The site on this carboxypeptidase asks a binder to cover a patch of hydrophobic and aromatic side chains on beta strands while accommodating the charged groups in and around it. A proline-containing loop offers more nonpolar surface, but lysine, arginine and aspartate residues lie close by, and burying a charge without a partner is costly.

Target sequence: MIIGEDNGPQSWDKGRYKGIDHITMVVRDPKDGQLKISQSRGGEGVELSSLDSYLERKHAKGVKLYASDPLSEARDLLQERSQNKQQSHPASEHKPSQAHAAADAPSVLRENARGAEVRTLQQTLQQLGYKDAAGNELKADGAYGQRTSDAVKAFQRAHGLQDDGVVGRDTQAALKQAEKTPLLSEKTNPDHPLFNQALNKLEQLGPNAFANRQQLVNAAGHMTFGAKVSGMQRIDMVAQSKDGNGLFAVQGQPTDPAHQRIYTEKATAAERPLEQSSNAVRQDAQTQTQVQDQHEQQRSQTRSVG

The starting design is a helical minibinder of 74 residues: GLEAVLADFRRFLRERGASEEFYRKMERRFRRLLREEGVDASSDEALATAFLQFWHVNDDEFRDHLGRYFRRNQ

Predicted complex (target, then binder):
Amino acid sequence: MIIGEDNGPQSWDKGRYKGIDHITMVVRDPKDGQLKISQSRGGEGVELSSLDSYLERKHAKGVKLYASDPLSEARDLLQERSQNKQQSHPASEHKPSQAHAAADAPSVLRENARGAEVRTLQQTLQQLGYKDAAGNELKADGAYGQRTSDAVKAFQRAHGLQDDGVVGRDTQAALKQAEKTPLLSEKTNPDHPLFNQALNKLEQLGPNAFANRQQLVNAAGHMTFGAKVSGMQRIDMVAQSKDGNGLFAVQGQPTDPAHQRIYTEKATAAERPLEQSSNAVRQDAQTQTQVQDQHEQQRSQTRSVG
Amino acid sequence: GLEAVLADFRRFLRERGASEEFYRKMERRFRRLLREEGVDASSDEALATAFLQFWHVNDDEFRDHLGRYFRRNQ
């Protein structure tokens, strides 16, 4: 069995959220029949060490572990580590803490509702780029049907809300905020320059690369998010994959093996609403600021000791 | 050109502990890709796109070999 280690983001990898940067082997020690880690030690060749001790050390450091050929015993130990990650589930468990805008509470809108408020909701969802489950444009007909519910759920997921298809206080507040927030396509967005680079490079693929301009704009937004989380500061080149199903974005010389690159499926990039990508970029920037502030606060506390 | 790209690629692998045998295997794969796709290796743009595709197709094998090699002490 081979265990892959994810020790965090790598400069040549697909981003800070993914990548395996270490591989070790699990072997059965013929002397005692126990599962051991095979590893090299300086000048001494290969040594065998306890699998349990290895897993405990890597878990204590927060290293993500993946098994490619699971023996029953090794799989059980890795499953214990995964369960200790606090049972991470879809973002539906992430309630935004911003829910308490003091304005008048709007009426709740849900399936079977009708009227002008439903029509306004549908127009807002259309303008933000949210579609039904089949990918079709919503009709602003004032009837809250399954297609409107599906678009509301997509918006809720993109904004870290419970995806119940019900427009309550939290969802209404998020919709109002989304309408005020500059998209990546707008010059007032701080990440507009990177978006514009992505857009220009994607346009150079030619008029047949995307079905329409909205798909091109969506892809530029999705690519901007991928570049940001990968630590790219610019996009020097964009290319399609051989099969036409993927897109590359590159910082550096593409023939330099040390270049930074990202890959995304073209269909995924083309279908992701620009608002969703714009929100993801903003949330990632806010997360990075909070991490930096905590790090500097910790450093200030340690300086007072010295 | 192509020979400059391959020289940089060879150096990159060597600096990260990949064997010369691994380089020769990957060089043969890249040359096969260029041939099968009809890539004009005198075009810098075509060569760059082919090299990106080559890395993508072989990404798992690169990770396996480069990850393994930096743990070696010989």

All structures and binding changes here are computational predictions, not measurements.

At the start, binder helix 3 lies across the strands, helix 1 meets the target's P254 to H259 loop, and helix 2 reaches target K242. Each mutant is made from the running best and compared with it, and its changes carry forward only if it takes that place.

## Mutant 1: Q53W

Q53W, in helix 3, gives higher predicted affinity and becomes the running best. The glutamine rests against target K242 and hydrogen-bonds to its backbone. Tryptophan bonds to the backbone of target Q240 instead and covers both S241 and K242. The pose shifts, and binder L52 leaves target P254. The indole probably helps by supplying a broader surface while retaining a hydrogen-bond donor.

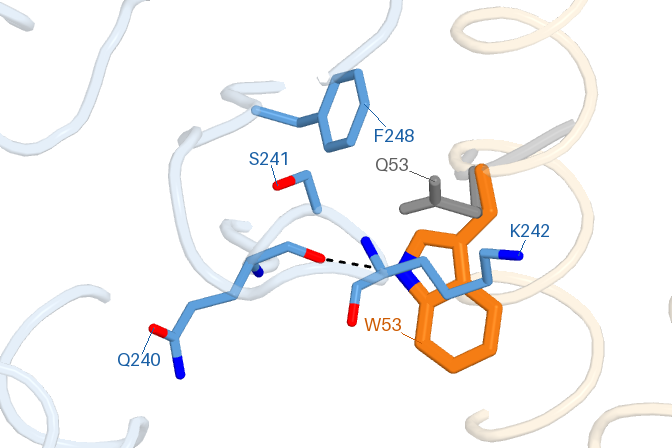
Q53W beside target Q240, S241, K242 and F248, with the old side chain gray, the new one orange and target residues blue. Here and below, any dashes link polar atoms that lie close in one sampled model; the text follows the consensus of the predictions, so the two can differ.

## Mutant 2: L33I

With L33I, in helix 2, predicted affinity is far lower. The leucine only grazes target K242, yet the mutant cannot be placed reliably on the target. So slight a contact does not explain this, although beta-branched isoleucine may disturb the helix or its packing.

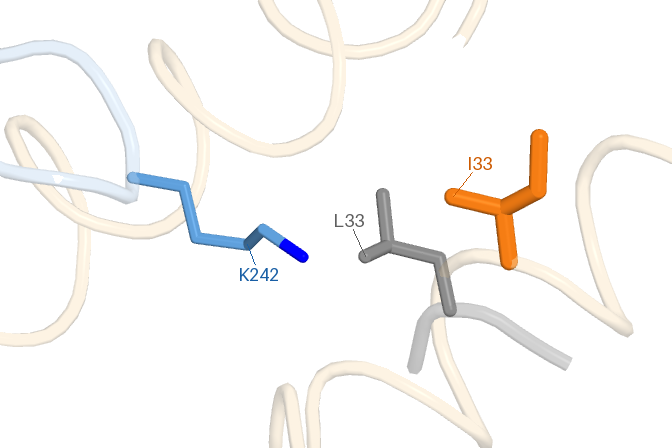
L33I shown with target K242.

## Mutant 3: L47N+D59Y

The helix 3 pair L47N+D59Y lowers predicted affinity sharply. Binder L47 makes marginal contact with target T255, as binder D59 does with target H22 and R261, and the mutant has no dependable pose. Asparagine may weaken the binder's hydrophobic packing, or tyrosine may fit poorly where an acid sits near arginine. The two effects cannot be separated.

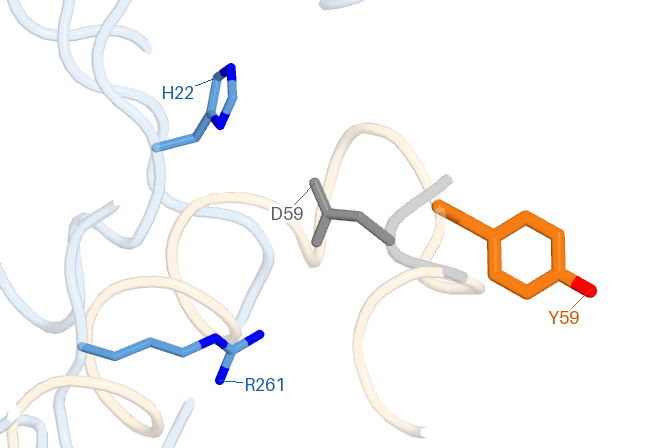
D59Y shown with target H22 and R261.

## Mutant 4: F51I

Predicted affinity is much lower for F51I. This helix 3 phenylalanine lies against target T255, P257 and H259, whereas the isoleucine mutant finds no convincing placement. A smaller, branched side chain probably cannot span the loop as the flat ring does.

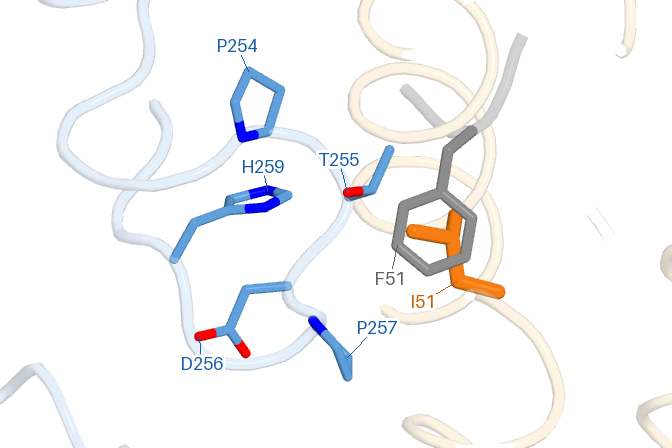
F51I beside the target loop residues P254, T255, D256, P257 and H259.

## Mutant 5: F51L+F70Y

F51L+F70Y has far lower predicted affinity. Beforehand, binder F51 covers target T255, P257 and H259, and F70, in a binder loop, meets target P9. Afterwards the pose is uncertain. The result fits a need for a ring at position 51, but the added hydroxyl at position 70 could also contribute.

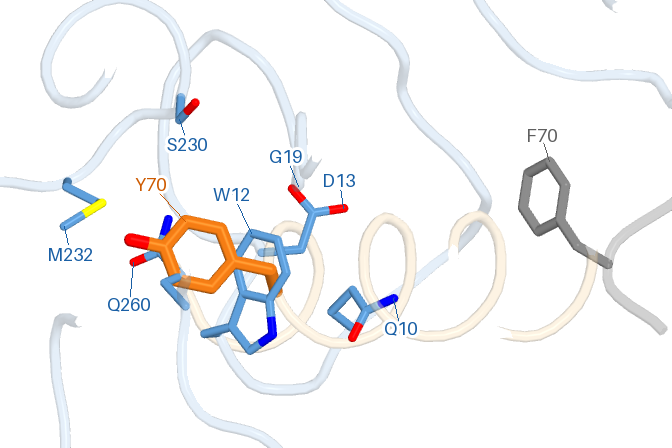
F70Y with target residues including Q10, W12, D13 and M232.

## Mutant 6: L47F

L47F leaves predicted affinity much lower. The leucine's faint contact with target T255 offers little explanation, and the mutant gives no trustworthy pose to inspect. Both mutants that replace L47 fare badly, which may reflect a role in the binder's own packing, although only this one isolates the position.

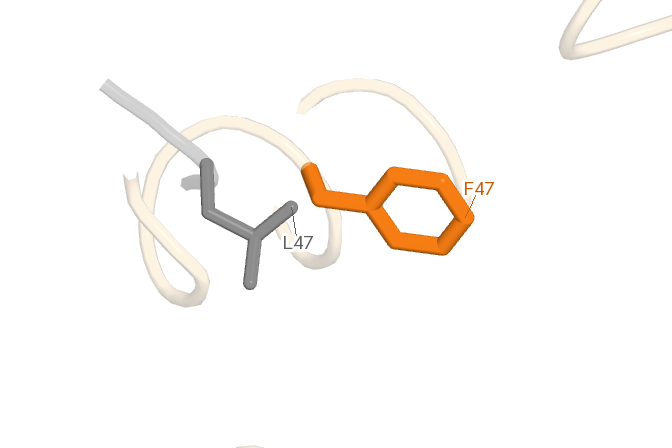
L47F, with no target residue near enough to draw.

## Mutant 7: R16H

After R16H, in helix 1, predicted affinity is essentially unchanged, and Q53W remains the running best. Arginine brushes target S11, while histidine has no lasting target contact. The pose shifts and binder F70 leaves target P9, suggesting that neither peripheral contact contributes much.

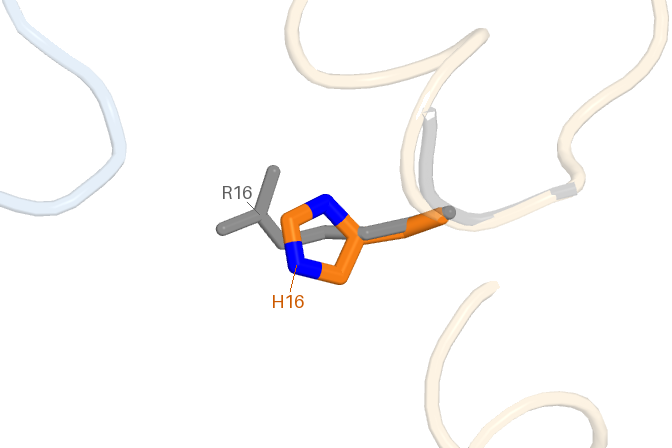
R16H, with no target residue within drawing distance.

## Mutant 8: W55Y+R63K

Together, W55Y+R63K in helix 3 give far lower predicted affinity. In the running best, W55 leans on target R261, and R63 touches target N7 while sitting near the like charge of target K58. The mutant's placement is unresolved. Tyrosine may cover R261 less well than tryptophan, and lysine keeps the positive charge, but neither change is tested alone.

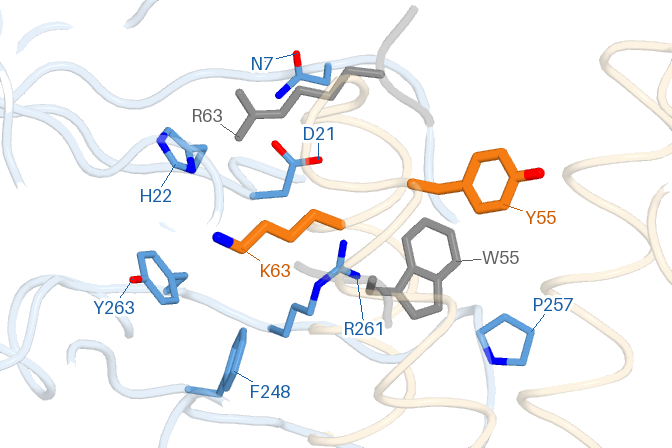
W55Y+R63K with target residues including N7, H22, R261 and Y263.

## Mutant 9: E37D

Predicted affinity drops steeply with E37D. The helix 2 glutamate lies along target K242 and forms a salt bridge with it, while the aspartate mutant has no reliable binding geometry. Because the charge is preserved, the likely problem is reach: aspartate is one methylene shorter.

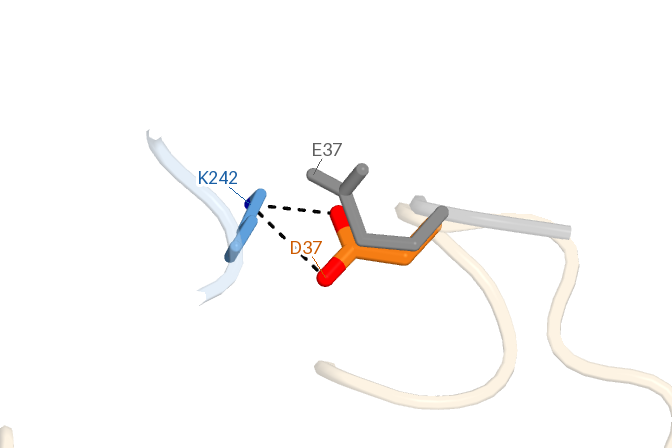
E37D shown with target K242.

## Mutant 10: H56F

H56F, in helix 3, makes predicted affinity much lower. Histidine nestles against target F248 and Y263, but no clear pose emerges with phenylalanine. Although these neighbours are aromatic, the space may require histidine's smaller ring or its polar nitrogens.

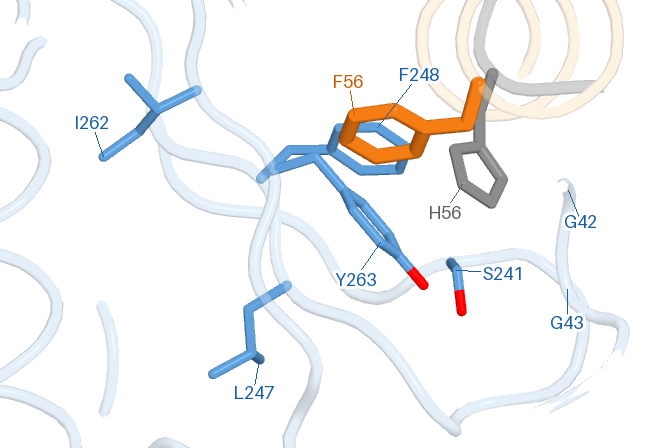
H56F with target residues including S241, F248 and Y263.

## Mutant 11: H56Y

For H56Y, predicted affinity is again far lower. No well-defined arrangement replaces histidine's contacts with target F248 and Y263. Adding a polar hydroxyl to the six-membered ring does not rescue it, so ring size or the exact placement of polar atoms seems to matter more than polarity in general.

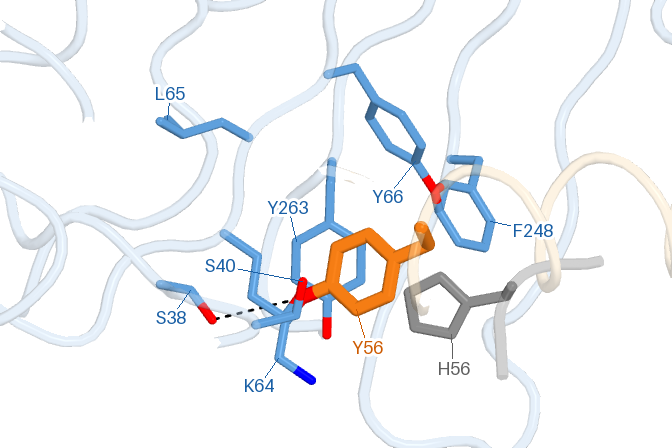
H56Y with target residues including Y66, F248 and Y263.

## Mutant 12: L52F+W53Q

The combination L52F+W53Q brings much lower predicted affinity. Binder L52 sits on the hydrophobic strand residues M237, F248 and V250 of the target, and binder W53 engages target Q240 to K242. The mutant cannot be positioned with confidence. Returning to glutamine undoes the earlier gain, and phenylalanine may crowd the patch, though its own effect is unknown.

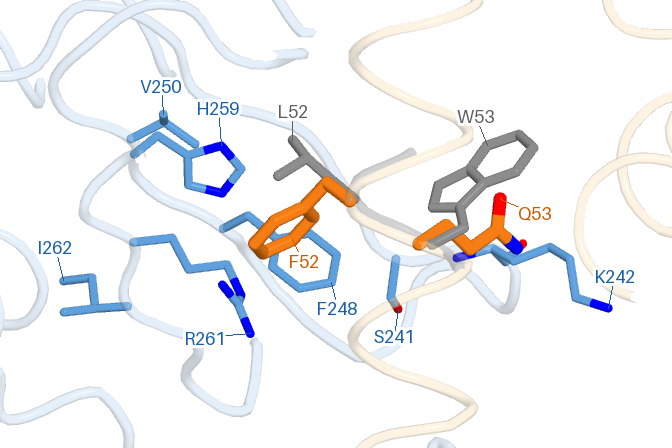
L52F+W53Q with target residues including S241, K242, F248 and V250.

## Mutant 13: V57D

Predicted affinity is higher with V57D, making Q53W+V57D the running best. The helix 3 valine has no persistent target contact, whereas aspartate forms a salt bridge with target K242. Binder E37 loses its own bridge to that lysine, and binder F70 leaves target P9. The lysine thus exchanges partners, and the gain may come from a better-placed charge pair.

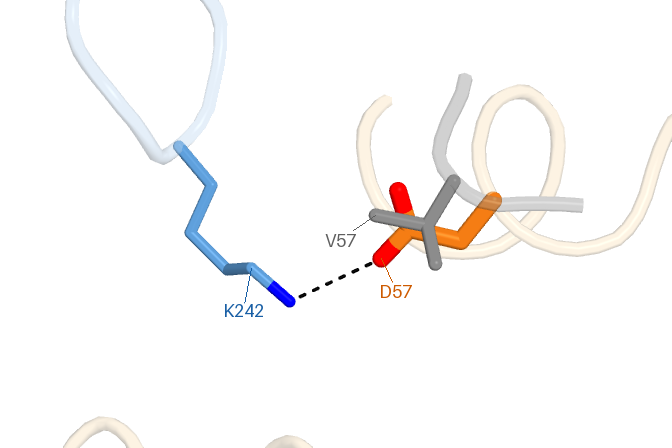
V57D shown with target K242.

## Mutant 14: V5F+D59E

V5F+D59E gives far higher predicted affinity, and both changes join the running best. In helix 1, valine touches only target T255, while phenylalanine reaches P257 as well. In helix 3, aspartate's salt bridge with target R261 gives way to a glutamate near the like charge of target D13.

As the pose shifts, binder D8 and F9 settle against target P257, and binder E37 regains its bridge to target K242. Binder F51 and W55 lose contact with target T255 and P257, respectively. Fuller coverage of the loop by helix 1 is a plausible source of the gain, since the new surroundings of E59 look unfavorable, but no mutant isolates either change.

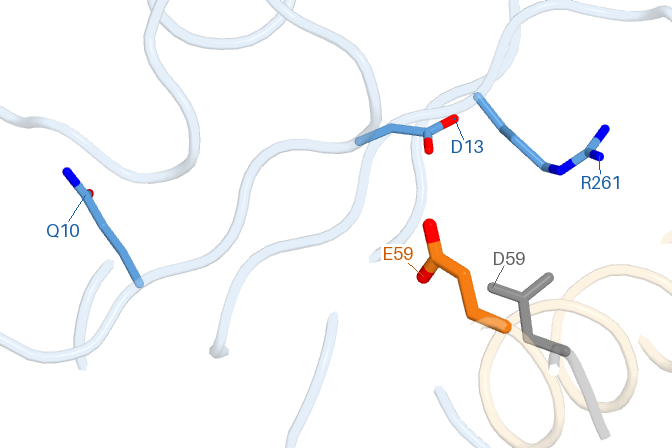
D59E shown with target Q10, D13 and R261.

## Mutant 15: F51I+E59D

With F51I+E59D, predicted affinity is lower. The binder adopts a different pose, in which position 51 trades target P257, H259 and R261 for P254 and T255. Aspartate at position 59 escapes target D13 and restores the bridge to target R261. That apparently fails to offset the missing ring, a reading consistent with the earlier result for F51I alone.

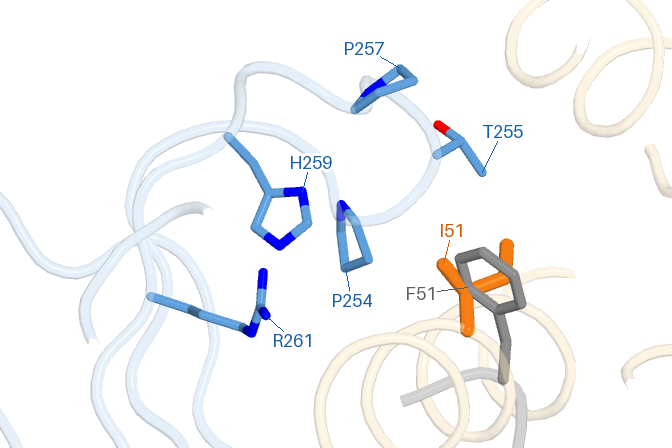
F51I shown with target P254, T255, P257, H259 and R261.

## Mutant 16: F5Y

F5Y lowers predicted affinity. Phenylalanine contacts target T255 and P257, but tyrosine keeps only T255. The pose shifts so that binder D8 and F9 leave target P257, binder F12 leaves target A258, and all of them meet T255. The hydroxyl may be hard to accommodate against the loop, moving helix 1 into a less favorable alignment.

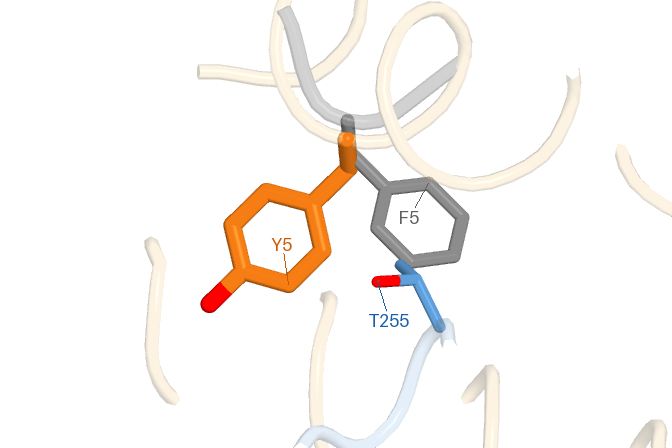
F5Y shown with target T255.

The best design overall is mutant 14, which carries V5F+Q53W+V57D+D59E. Its predicted affinity is far higher than that of the start, and its interface is modelled with confidence.

Final sequence: GLEAFLADFRRFLRERGASEEFYRKMERRFRRLLREEGVDASSDEALATAFLWFWHDNEDEFRDHLGRYFRRNQ

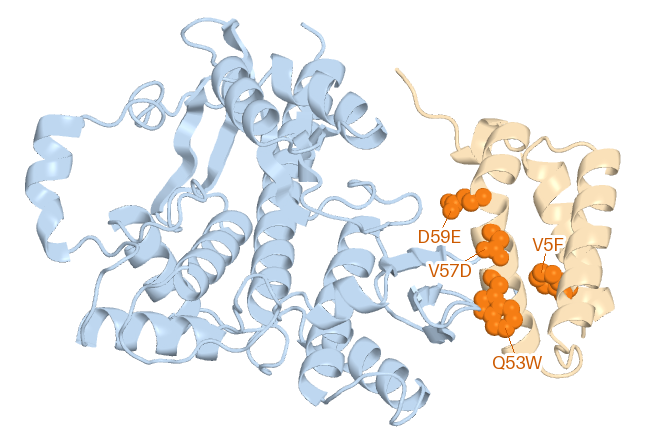
The final complex, with the target pale blue, the binder pale orange and the side chains of V5F+Q53W+V57D+D59E as orange spheres.

For this target, the predictions favor a helix 3 fitted closely to the strands and the adjoining loop. Position 51 prefers phenylalanine against target P257, H259 and R261, and position 56 prefers compact histidine against target F248 and Y263. Position 53 benefits from tryptophan, a broad ring that can hydrogen-bond to the backbone of target Q240. Binder L52 on the hydrophobic patch and W55 on target R261 are reasonable to keep, though each is changed only as part of a pair.

On helix 1, the favored arrangement gathers binder F5, D8, F9 and F12 around target P257, with phenylalanine preferred to tyrosine at position 5. Target K242 appears to want an acid within reach. Glutamate at binder position 37 and aspartate at 57 are both favored, although only E37 forms the salt bridge in the final pose. The best design has no salt bridge to target R261, and the best residue at binder position 59 remains unsettled.

The predictions argue against removing the ring at binder position 51, enlarging it at 56 or shortening the acid at 37. They also favor keeping the leucines at 33 and 47, where even hydrophobic replacements are costly despite little contact with the target.